Researcher: The surface this binder covers on ribosome-binding factor A from Candidatus Nitrosacidococcus runs from an N-terminal helix across a few strands to a C-terminal helix.

The target is: MNQNFPRTRRINELLKRELALLIQKNIQDPRIKLVTISYVDISPDLKQAKVYITSMEQDKARINSQLNALNKAGDFFKKNLYQRIDLRVVPNLKFLYDNSIERGNYLRSLIDEVVKENHHLP

The starting minibinder, 71 residues forming two helices, is: RSRLEEVIEEAIEFYDRLYRILEQFEDFLDDDDFDDDDDNGFFGAYNRFQFRIYYRLFPDLRVRLYRLLSQ

Modelled complex:
Amino acid sequence: MNQNFPRTRRINELLKRELALLIQKNIQDPRIKLVTISYVDISPDLKQAKVYITSMEQDKARINSQLNALNKAGDFFKKNLYQRIDLRVVPNLKFLYDNSIERGNYLRSLIDEVVKENHHLP
Amino acid sequence: RSRLEEVIEEAIEFYDRLYRILEQFEDFLDDDDFDDDDDNGFFGAYNRFQFRIYYRLFPDLRVRLYRLLSQ
Repeated sequence: MNQNFPRTRRINELLKRELALLIQKNIQDPRIKLVTISYVDISPDLKQAKVYITSMEQDKARINSQLNALNKAGDFFKKNLYQRIDLRVVPNLKFLYDNSIERGNYLRSLIDEVVKENHHLP
Repeated sequence: RSRLEEVIEEAIEFYDRLYRILEQFEDFLDDDDFDDDDDNGFFGAYNRFQFRIYYRLFPDLRVRLYRLLSQ
């Protein structure tokens, strides 16, 4: 499998674009409309794609509700992608949470802690 | 320095993920599809939201990391 193959990179970009449009234009569920796609990671065989989502919301219960709604709508997304994208096989979608904001906040706090430890001694 | 090693490991994972996001963001902004067509406003706003998440919500993170690693 050519994991760095330019075709999979281009497919990831295409999926991100078309899924973002579908969410914005074709979804009525307000839980889903607040979602932004961070990145897409298609499998080398092109049969499965992980779709990482984020929002400004950090409430875990709300995030889980968004993920549940998105994953239940998988057949809707596949059907609409088939109509919009010139791919021979439309991948199965799995929506996952992108925790990059939390990791960035943690990194900032960790840096600040280490800096304070270096200045703690008189 | 196990605490400094924690900072380095977390920074590597954070920026690796950031580069994956930016890779799909920057290619998405290649001008061939985005001159001034009807969806430029939506994808412009979408990309500015992504930028806000990763570059504007974490101002100085790069500077803080540089200062720590230069000690």

Modeller: All structures and binding effects here are computed predictions, not experimental observations.

Researcher: The starting design is our first reference, the best so far. What does A11T do?

Modeller: It is predicted to weaken binding greatly. Binder A11, in helix 1, rests against target L107. With threonine the binder cannot be placed reliably, so crowding by the branched, polar side chain is only an inference.

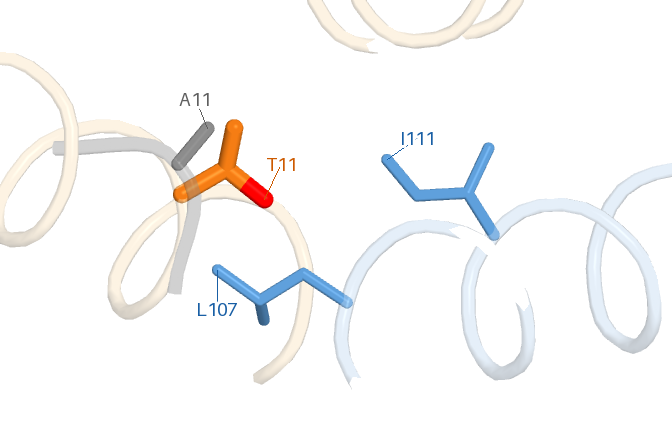
A11T is shown with the old side chain in gray, the new in orange, and target L107 and I111 in blue. In every panel, a dashed line is a polar contact in that particular model; the description keeps to bonds found in a majority of the models.

Researcher: What about N40L with I53R, both in helix 2?

Modeller: The modelled interface improves, and this becomes the reference. Leucine reaches target K25, where asparagine has no lasting partner. Arginine keeps isoleucine's contact with target I101 and adds a hydrogen bond to T54. Either change could be responsible.

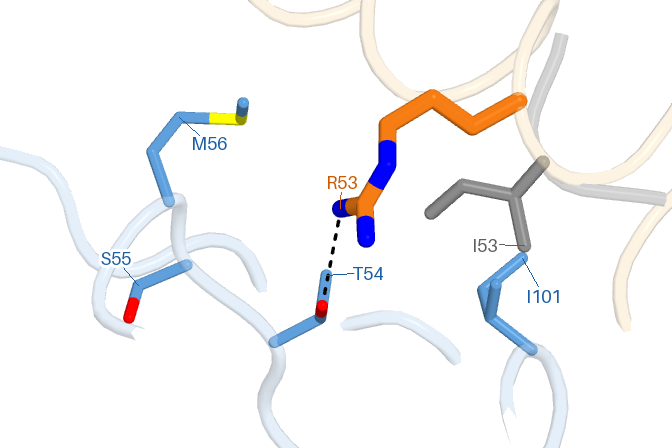
I53R is shown beside target T54, S55, M56 and I101.

Researcher: And E10Y with D16Y, in helix 1?

Modeller: The pair is expected to hurt and is dropped. Binder position 10 trades its salt bridge with target R103 for packing against Y106, while position 16 has no stable contact either way. The lost charge pair may matter, but the trial does not isolate it.

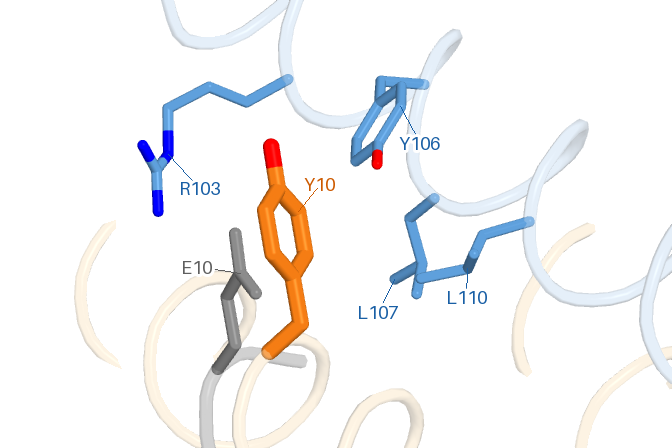
E10Y appears with target R103, Y106, L107 and L110.

Researcher: How does R17F fare on that helix?

Modeller: The calculation disfavors it, so arginine stays. Both side chains lie against target Y39, but only arginine hydrogen-bonds to it. Losing that bond may outweigh relief from repulsion by target R103.

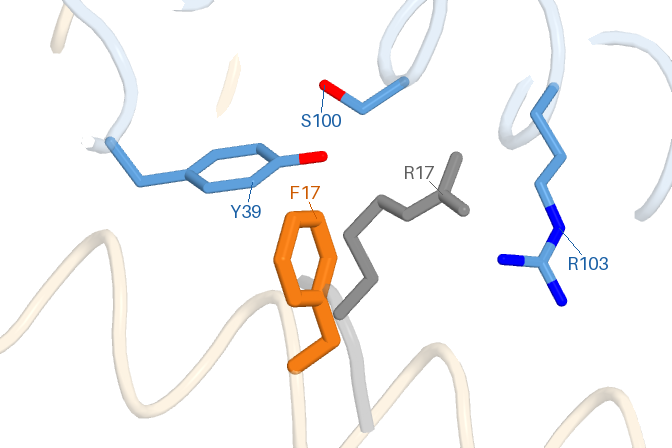
R17F is drawn with target Y39, S100 and R103.

Researcher: What happens with Q50W in helix 2?

Modeller: It is predicted to strengthen binding and joins the reference. Glutamine touches target T36, whereas tryptophan spreads across T36, T54, S55 and M56. Its broad ring plausibly covers this patch better, although binder Y46 and R53 lose hydrogen bonds.

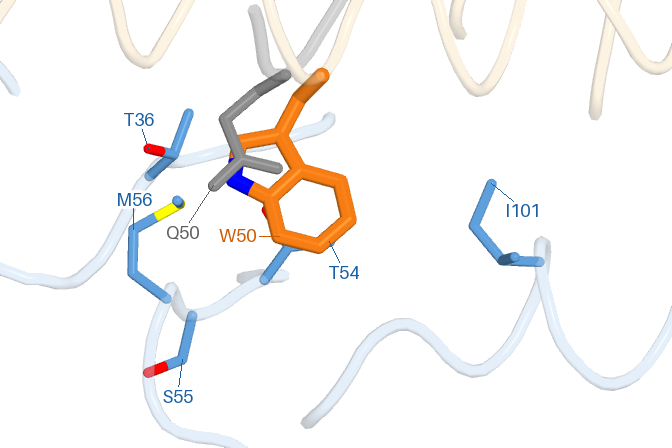
Q50W is shown with target T36, T54, S55, M56 and I101.

Researcher: And D27V, in helix 1?

Modeller: Predicted binding is about the same, and the reference stands. Aspartate pairs with target R9 but sits near the like-charged target E13. Valine still touches E13 and removes both attraction and repulsion, which may cancel.

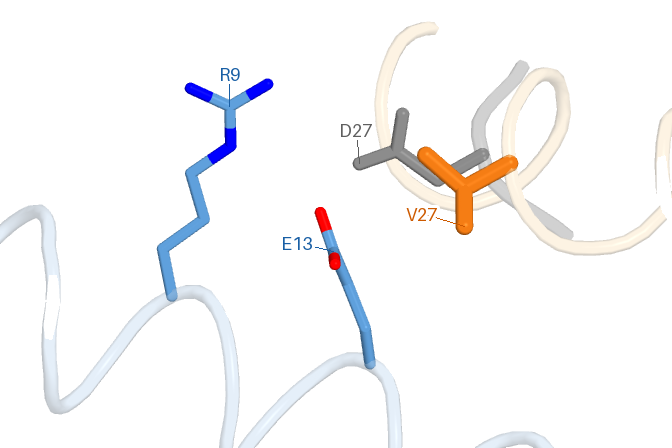
D27V appears beside target R9 and E13.

Researcher: What does R64Y do in helix 2?

Modeller: The modelled interface deteriorates, so the change is discarded. Tyrosine preserves packing with target R108, I111 and D112, but a hydrogen bond replaces the salt bridge to D112. That carboxylate seems to prefer a charged partner.

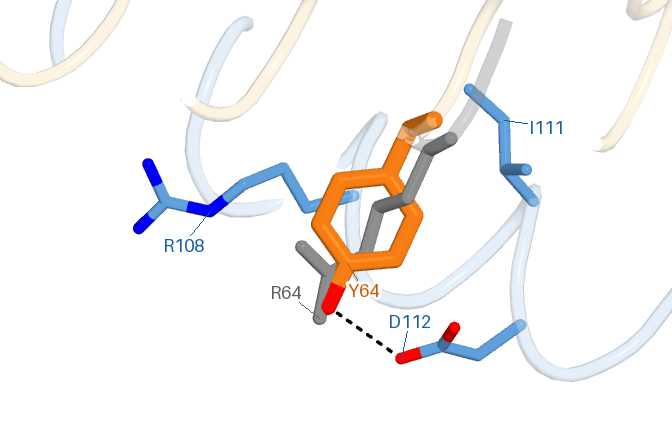
R64Y is drawn with target R108, I111 and D112.

Researcher: How about F14N, in helix 1?

Modeller: The calculation is indifferent, and phenylalanine remains. Its ring covers target S100, R103, G104 and L107, while asparagine reaches only R103 and L107. New contacts from binder W50 and L57 may compensate.

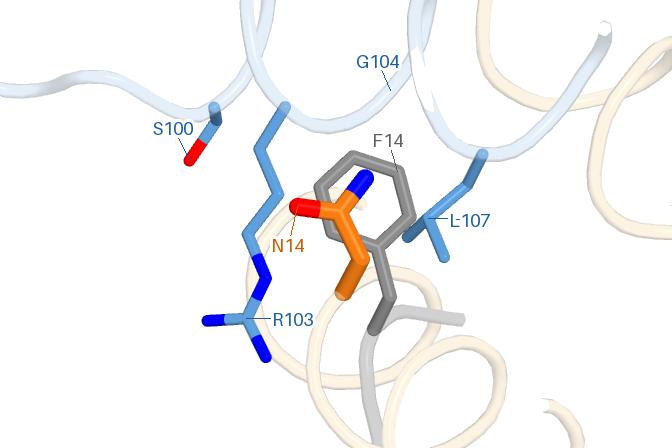
F14N is shown with target S100, R103, G104 and L107.

Researcher: And E23K, further along?

Modeller: It is strongly disfavored by the calculation and is not kept. Glutamate forms a salt bridge with target R9. Lysine would presumably repel that arginine, though no dependable bound arrangement emerges to show it.

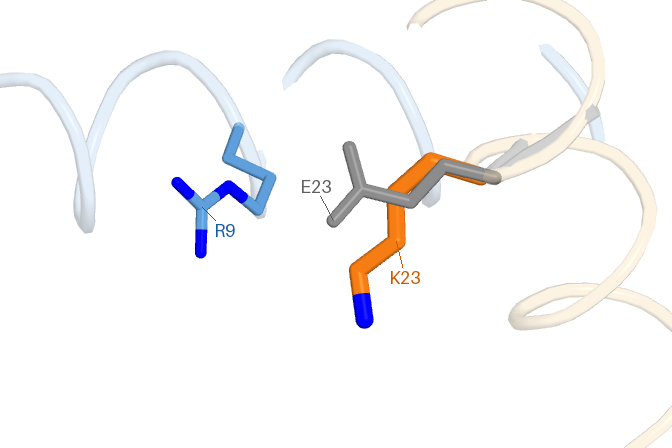
E23K appears beside target R9.

Researcher: What about D33F, in the connecting loop?

Modeller: Expected binding holds level, leaving the reference unchanged. Phenylalanine gives up aspartate's salt bridge to target R17, still leans on that residue, and reaches L21. Hydrophobic contact apparently offsets the lost charge pair.

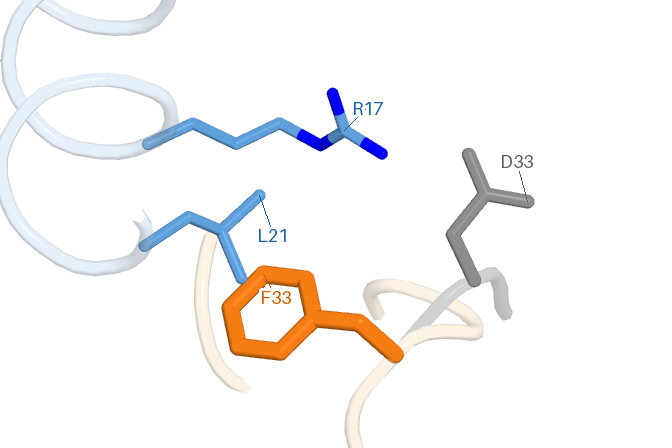
D33F is drawn with target R17 and L21.

Researcher: How does Q24L fare in helix 1?

Modeller: It is predicted to weaken binding, so glutamine stays. Leucine retains contact with target Y39 and adds target E13, but cannot make glutamine's hydrogen bond to the backbone of target V40. That strand appears to want a polar partner.

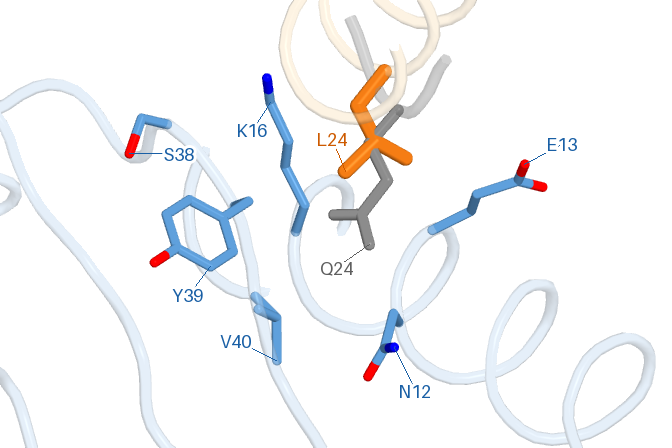
Q24L is shown with target N12, E13, K16, S38, Y39 and V40.

Researcher: And R17E with R67E, one on each helix?

Modeller: Together they are expected to hurt, and neither is retained. Binder position 17 leaves target Y39 for a salt bridge with R103, while binder E10 loses its own bridge to R103. Binder position 67, which previously grazes target V115, now puts negative charge near D112. Competition, repulsion or both could be responsible.

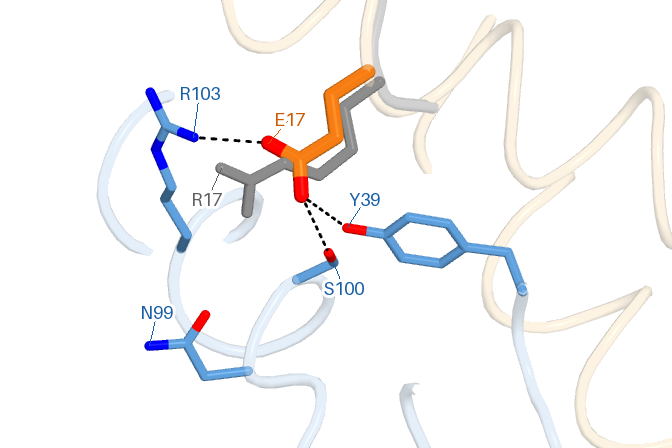
R17E appears with target Y39, N99, S100 and R103.

Researcher: What does Y54R do in helix 2?

Modeller: Binding is predicted to weaken sharply, so tyrosine remains. It nestles among target S38, T54, D98, S100 and I101 and hydrogen-bonds to D98. Arginine yields no trustworthy complex, perhaps because a flexible charged chain cannot replace that ring.

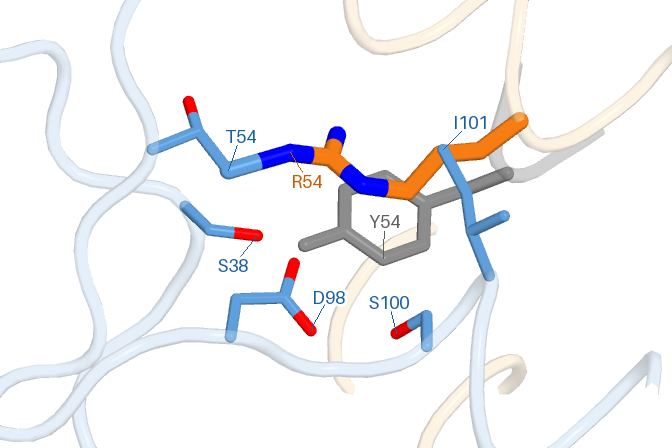
Y54R is drawn with target S38, T54, D98, S100 and I101.

Researcher: And L68I, near that helix's end?

Modeller: The modelled interface deteriorates markedly, and leucine stays. Both side chains meet target I111, and isoleucine adds V115, while binder Q71 loses its hydrogen bond to target N118. These contacts do not explain so large an effect.

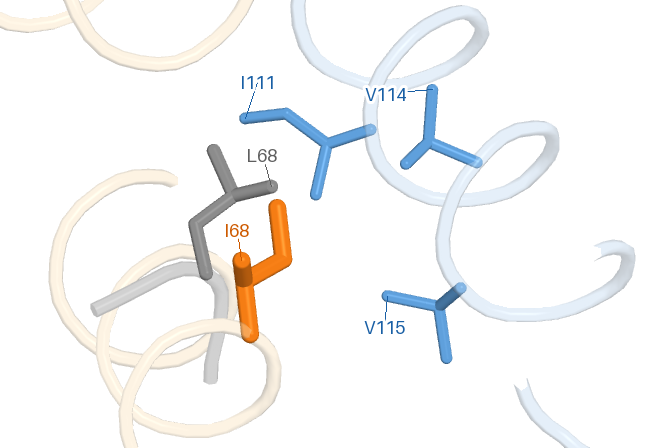
L68I is shown with target I111, V114 and V115.

Researcher: What about F49L, on the same helix?

Modeller: It is expected to hurt badly and is dropped. Phenylalanine rests on target M56, whereas leucine finds no consistent partner, suggesting that the ring's reach matters. Contacts along binder helix 1 also rearrange.

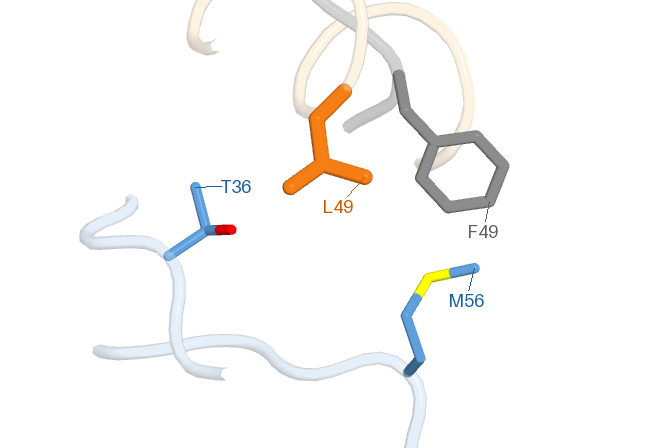
F49L appears beside target T36 and M56.

Researcher: How does F34W fare in the loop?

Modeller: It makes little predicted difference, so the reference holds. Phenylalanine touches target R17 and L21, and tryptophan only L21. The larger ring seems to offer no advantage.

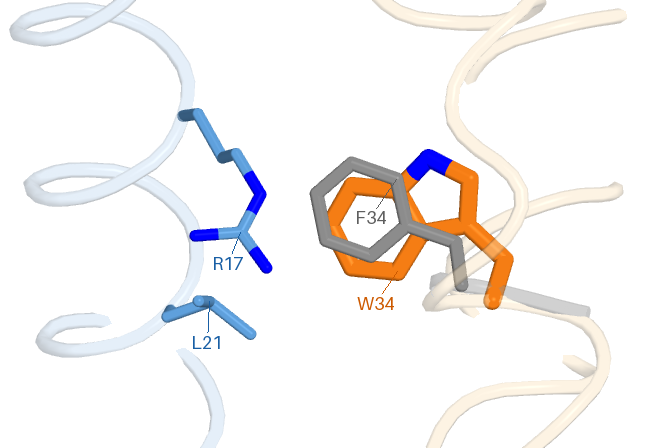
F34W is drawn with target R17 and L21.

Researcher: And D32V, in the same loop?

Modeller: It is favored by the calculation and enters the reference. Aspartate has no settled contact, while valine lies against target R17, plausibly along its hydrocarbon stem. Binder D33 loses its salt bridge there, but binder Y46 and W50 gain hydrogen bonds, so the benefit may be partly indirect.

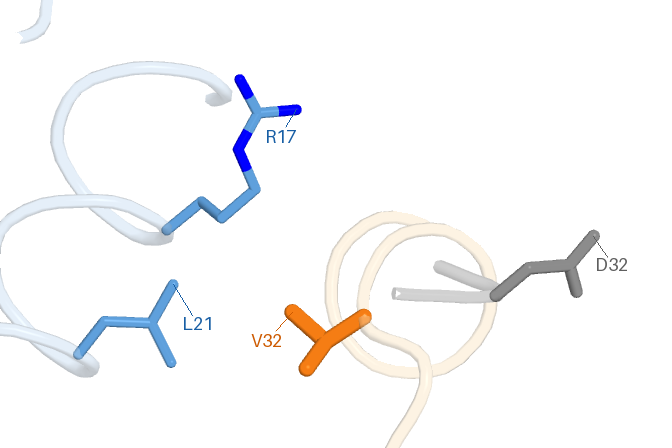
D32V is shown with target R17 and L21, the old binder superimposed on the new pose.

Researcher: Which design is best overall?

Modeller: The one carrying N40L, I53R, Q50W and D32V, which is predicted to bind far better than the start.

Its sequence is: RSRLEEVIEEAIEFYDRLYRILEQFEDFLDDVDFDDDDDLGFFGAYNRFWFRRYYRLFPDLRVRLYRLLSQ

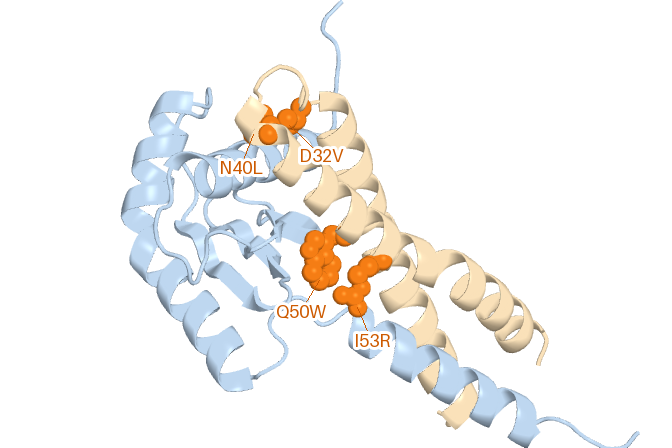
The final complex shows the target in pale blue and the binder in pale orange, with changed side chains as orange spheres.

Researcher: What does this target want from a binder?

Modeller: The predictions favor aromatic rings at binder positions 49, 50 and 54, covering the target's strands, M56 and I101. They also favor specific polar partners: binder E23 for target R9, binder R64 for target D112, and binder Q24 for the target's V40 backbone. Valine suits binder position 32, arginine is preferred at 17, and L40 and R53 are supported as a pair.

Binder positions 14, 27, 33 and 34 tolerate the changes tried. The calculations argue against reversing the charge at 23, trading the polar partners at 24 or 64 for leucine or tyrosine respectively, removing the rings at 49 or 54, and putting beta-branched side chains in place of A11 or L68.